Substitutions in an antibody Fv directed at a glutaredoxin domain-containing protein

The target is a eukaryotic glutaredoxin domain-containing protein: MSTFFRRLFYTTTPAMSEAAKQKAQKLIDENAVMVFSKSYCPYCTATKTKLKGMGAKYNVLELDQIDDGSAIQDALEKITGQRSVPNIFIGQKHIGGNSDFQALDNSESLIKAAGAL

The starting Fv, numbered sequentially along its heavy (HC) and light (LC) chains, is: VH: EVQLQESGPGLVKPGGSLSLSCAASGFNFNIRAMSWVRQTPERGLEWVAYIHYGGYTSYAPSTVKGRFTVSRDNAKNTLYLQMNSLTSEDTAVYYCAAGAPGNSAILQYWGQGTLVTVSS VL: DIQMTQSPASLSASVGDRVTITCRASENVFDALAWYQQKPGKSPKLLVYNADSLEEGVPSRFSGSGSGTDFSLTISSLQPEDFATYYCQHTFKSPATFGSGTKLEIK

All structures and binding effects described here are computed predictions, not laboratory measurements.

Round 1. HC Tyr56His + LC Phe30Val gives a far poorer predicted binder than the parent sequence, at this point the starting Fv. HC Tyr56, in CDR-H2, lies against target Leu104 and Leu110, while LC Phe30, in CDR-L1, rests on target Pro42. The variant cannot be placed reliably on the target. Smaller side chains probably cover these nonpolar patches less well, but the two effects cannot be separated.

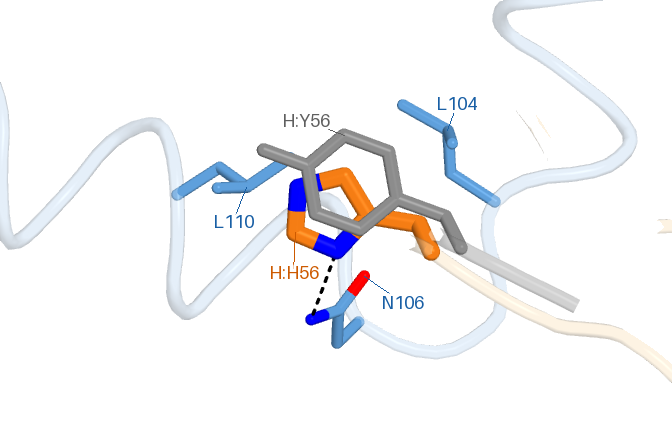
HC Tyr56His near target Leu104, Asn106 and Leu110, with the old side chain gray, the new one orange and target residues blue. Throughout, dashed lines are the polar contacts of just the one model drawn; a bond that most other predictions lack is treated as absent in the text.

Round 2. HC Tyr56Arg + LC Phe92Val is expected to reduce affinity greatly, and again no dependable binding geometry emerges. Arginine brings a charge to the position facing the target leucines, and valine removes the CDR-L3 ring that contacts target Tyr43. Either could be responsible.

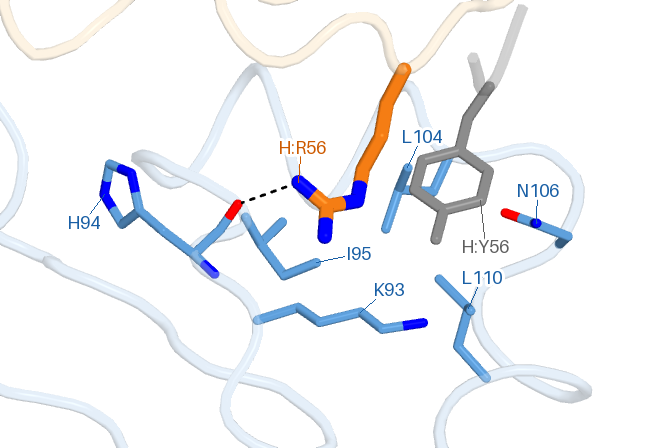
HC Tyr56Arg with target Lys93, His94, Ile95, Leu104, Asn106 and Leu110.

Round 3. LC Asp31Ile is predicted to be severely damaging. The CDR-L1 aspartate both touches and hydrogen-bonds to Tyr43, on a target helix. Isoleucine has no polar side-chain atoms to make that bond, a likely cause, although the variant's own position on the target is uncertain.

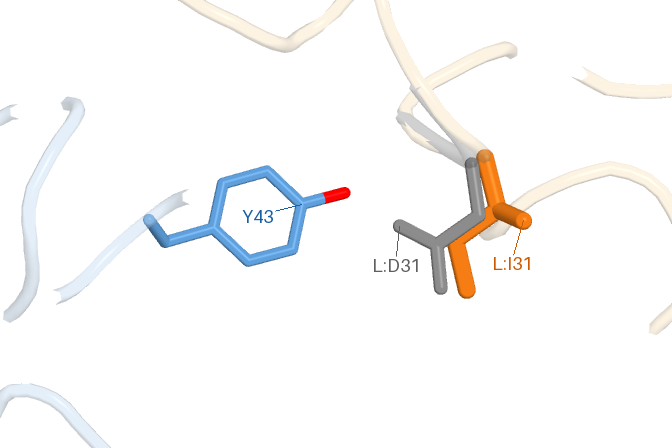
LC Asp31Ile beside target Tyr43.

Round 4. HC Ser104Ile + LC Asp31Phe is predicted to destabilize the complex greatly. In the parent sequence, HC Ser104 of CDR-H3 hydrogen-bonds to target Asp100, and LC Asp31 to target Tyr43. Both polar groups give way to bulky hydrocarbon, and no reliable model of the complex results. The pair does not reveal the cost of each substitution.

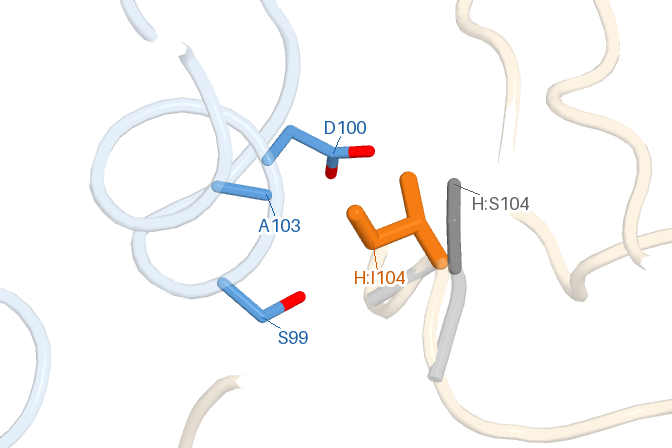
HC Ser104Ile near target Ser99, Asp100 and Ala103, with the variant superimposed on the earlier design's pose.

Round 5. LC Asp31Ser yields a poorer predicted binder, by a smaller margin than isoleucine. Serine is polar, but shorter than aspartate and uncharged, so it may be a weaker partner for target Tyr43. Its contacts cannot be assigned with confidence, and the starting Fv remains the parent sequence.

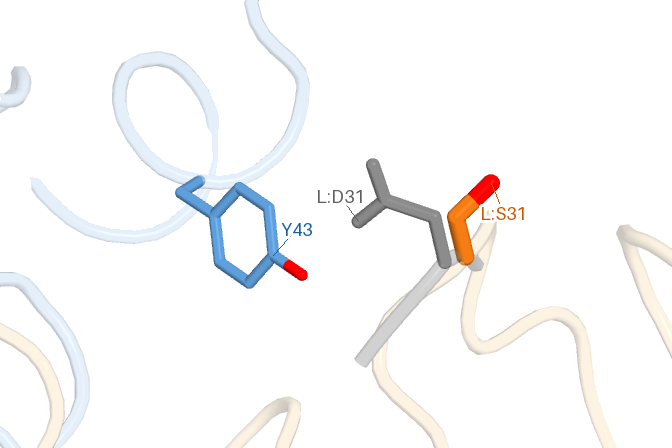
LC Asp31Ser beside target Tyr43.

Round 6. HC Tyr53Trp is expected to enhance affinity. The CDR-H2 tyrosine hydrogen-bonds to target His94. Tryptophan bonds to the backbone of that residue and also lies along the target strand at His94, Ile95 and Gly96. Its broad indole ring probably suits this surface because it adds packing while still offering a hydrogen-bond donor. The substitution enters the parent sequence.

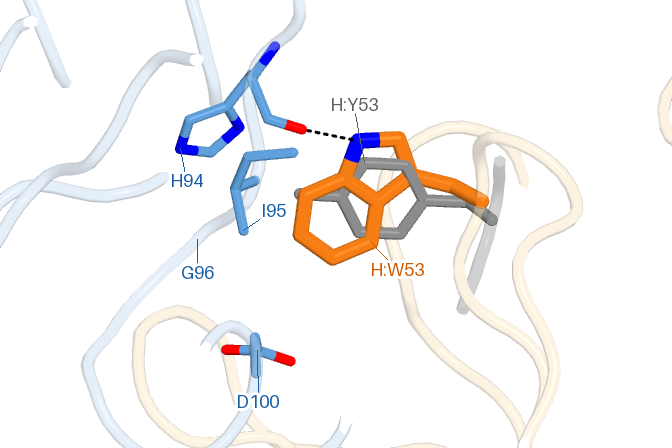
HC Tyr53Trp with target His94, Ile95, Gly96 and Asp100.

Round 7. HC Gly102Ala is predicted to destabilize the complex. This CDR-H3 glycine grazes target Gln82, Ser84, Gly97, Asn98 and Asp100, whereas alanine keeps only a faint contact with Ser84. A backbone hydrogen bond appears between HC Thr57 and target Asp105 but does not compensate. The loop may need glycine's small size or flexibility to settle here, and glycine is retained.

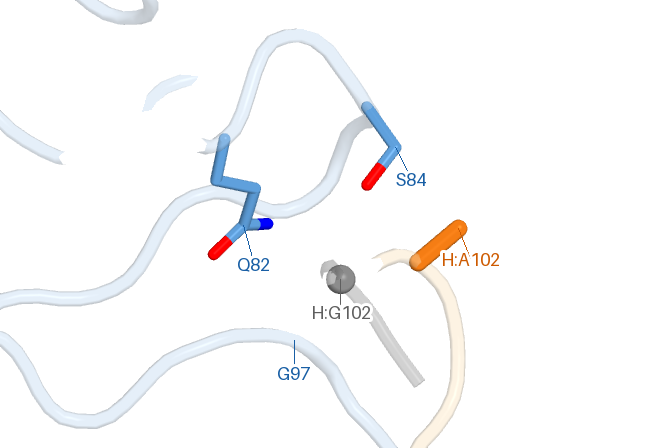
HC Gly102Ala near target Gln82, Ser84 and Gly97.

Round 8. LC Lys93Asn is predicted to be advantageous and is carried forward. In CDR-L3, lysine leans on target Gln102, which the shorter asparagine only brushes. Removing a flexible, charged side chain from the interface might help, but the contacts do not explain the gain.

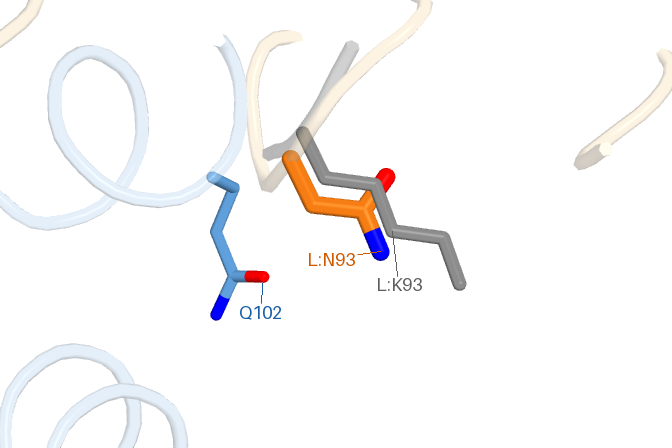
LC Lys93Asn beside target Gln102.

Round 9. HC Ser104Gly is predicted to be tolerated, with no clear gain or loss. Serine hydrogen-bonds to target Asp100 and, through its backbone, to target Ser99. Glycine makes a backbone bond to Asp100, while HC Thr57 gains a backbone bond to target Asp105 and HC Ser58 meets target Ala103. These contacts may offset the missing hydroxyl. The parent sequence keeps serine.

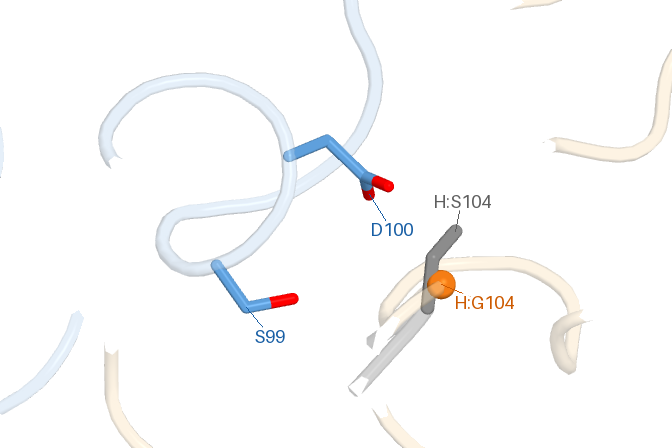
HC Ser104Gly with target Ser99 and Asp100.

Round 10. HC Asn30Gly + LC Ala32Gly produces a better predicted binder. HC position 30, in CDR-H1, has no persistent target contact before or after. In CDR-L1, Ala32 of the parent sequence presses against target Tyr43, whereas glycine forms a backbone hydrogen bond to it, as alanine does in the starting Fv. LC Phe92 also gains contact with target Pro42. Losing the methyl group may let the light chain sit more snugly on this helix, but neither substitution is tested alone. Both are kept.

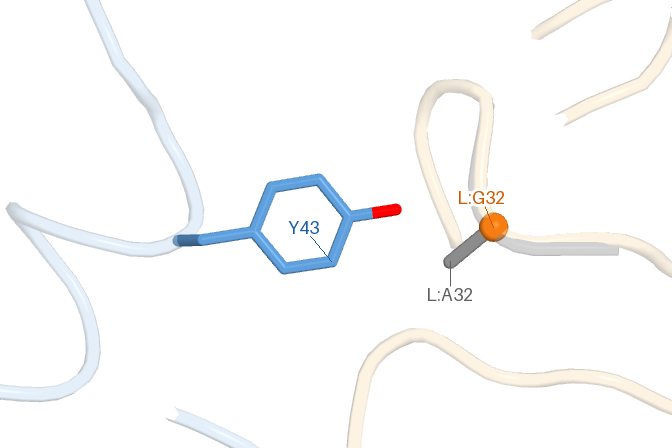
LC Ala32Gly beside target Tyr43.

Round 11. LC Ser94Asn leaves predicted affinity essentially unchanged and is not adopted. Either residue at this CDR-L3 position contacts target Gln102 and Ala103. Asparagine adds a hydrogen bond to the backbone of target Ser99, and HC Ser58 gains one to target Asp105. Such bonds may do little more than repay the cost of displacing water.

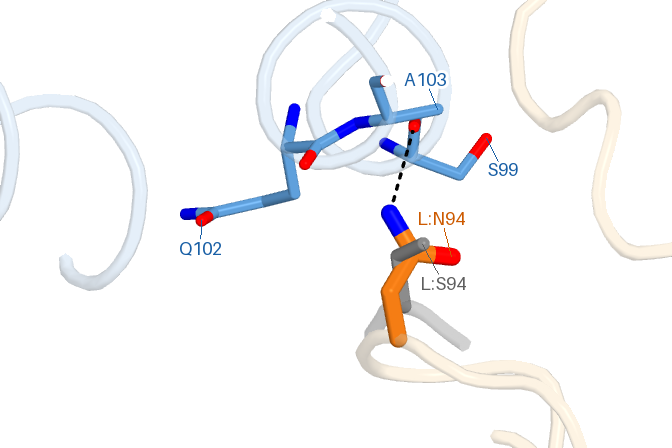
LC Ser94Asn with target Ser99, Gln102 and Ala103.

Round 12. LC Asp31Tyr is expected to reduce affinity. The new ring lies against target Pro42 and Tyr43, but the hydrogen bond to Tyr43 disappears and LC Phe92 loses contact with target Ala46. The added packing apparently does not make up for these losses.

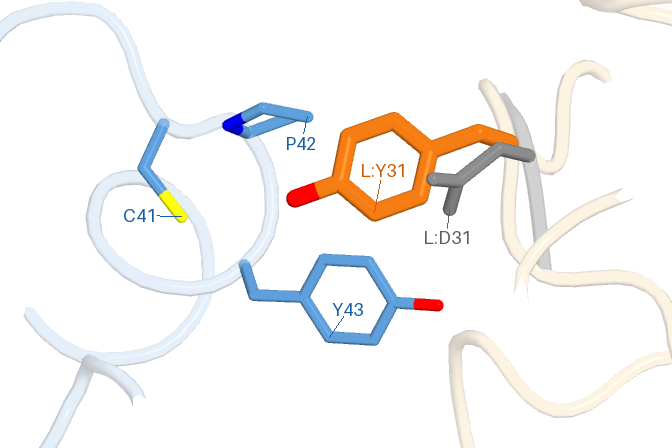
LC Asp31Tyr with target Cys41, Pro42 and Tyr43.

Round 13. HC Tyr59Phe + HC Gly102Pro is predicted to be highly damaging. In CDR-H2, position 59 goes from a marginal contact with target Asp105 to a backbone hydrogen bond with it. Proline at 102 presses on target Ser84 and loses glycine's light contacts with target Gln82, Gly97 and Asp100. Given the result with alanine, a bulkier, stiffer CDR-H3 is a plausible cause, although Phe59 may contribute.

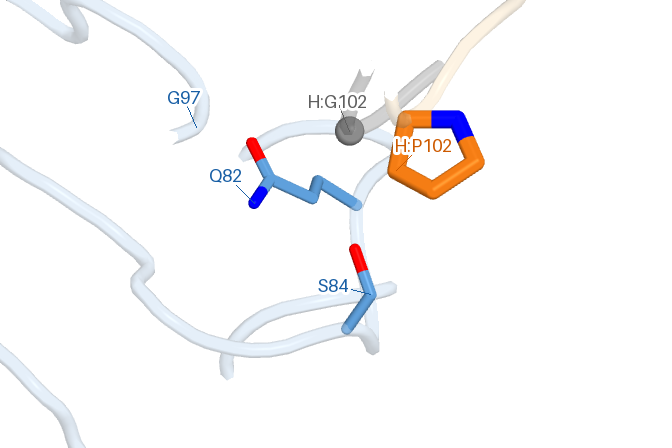
HC Gly102Pro near target Gln82, Ser84 and Gly97.

Round 14. LC Phe30Met makes a poorer predicted binder. Both side chains contact target Pro42, so the contacts alone do not account for the difference. A flat aromatic ring may stack on proline better than a flexible methionine does.

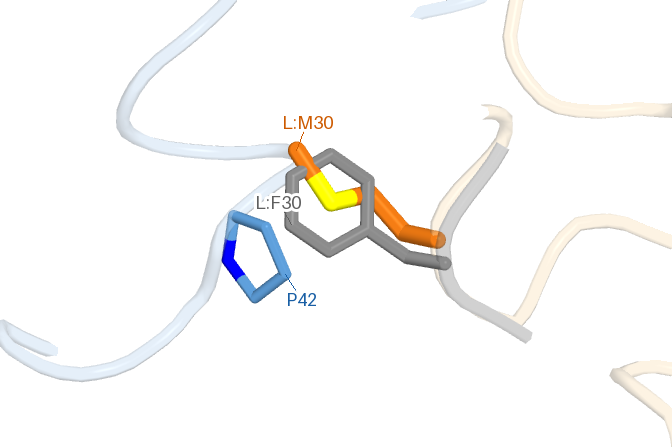
LC Phe30Met beside target Pro42.

Round 15. LC Asp31Phe, now on its own, is predicted to destabilize the complex greatly. The hydrogen bond to target Tyr43 gives way to a glancing contact, and LC Phe92 no longer rests on target Pro42. Every replacement tried for Asp31 fares worse, the wholly nonpolar ones most of all, which suggests that its carboxylate is particularly well matched to the tyrosine hydroxyl.

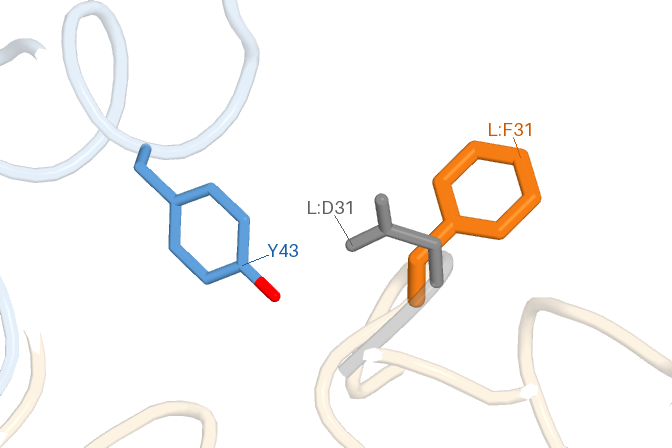
LC Asp31Phe beside target Tyr43.

The best design overall comes from round 10 and carries HC Asn30Gly + HC Tyr53Trp + LC Ala32Gly + LC Lys93Asn. It is a far better predicted binder than the starting Fv, and its interface is modelled with confidence.

Its sequence is: VH: EVQLQESGPGLVKPGGSLSLSCAASGFNFGIRAMSWVRQTPERGLEWVAYIHWGGYTSYAPSTVKGRFTVSRDNAKNTLYLQMNSLTSEDTAVYYCAAGAPGNSAILQYWGQGTLVTVSS VL: DIQMTQSPASLSASVGDRVTITCRASENVFDGLAWYQQKPGKSPKLLVYNADSLEEGVPSRFSGSGSGTDFSLTISSLQPEDFATYYCQHTFNSPATFGSGTKLEIK

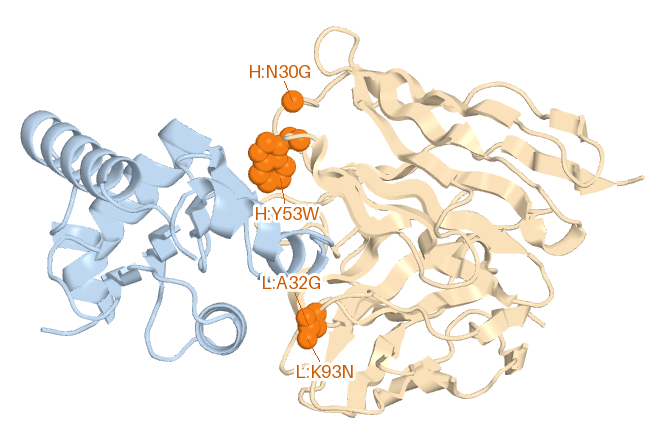
The final complex, with the target pale blue, the Fv pale orange and side chains that differ from the start as orange spheres.

Against this target, the predictions favor aromatic side chains on the nonpolar patches. HC Trp53 covers the target strand from His94 to Gly96, with HC His52 hydrogen-bonding to the strand's backbone, and HC Tyr56 covers target Leu104 and Leu110. LC Phe30 and Phe92 lie on the target helix bearing Pro42. The case for HC Tyr56 and LC Phe92 is less direct, since they are replaced only in paired substitutions.

At target Tyr43, the predictions favor hydrogen bonds from an aspartate at LC 31 and from the backbone of a small residue at LC 32. Target Ser99 and Asp100 take hydrogen bonds from HC Tyr50, Asn103, Ser104 and the backbone of Ala105, with glycine also tolerated at HC 104. Near target Gln102, asparagine is preferred to lysine at LC 93, while serine and asparagine serve about equally at LC 94. The changes to avoid are replacing LC Asp31, especially with a nonpolar residue, adding a side chain at HC Gly102, and giving up the aromatic ring at LC 30.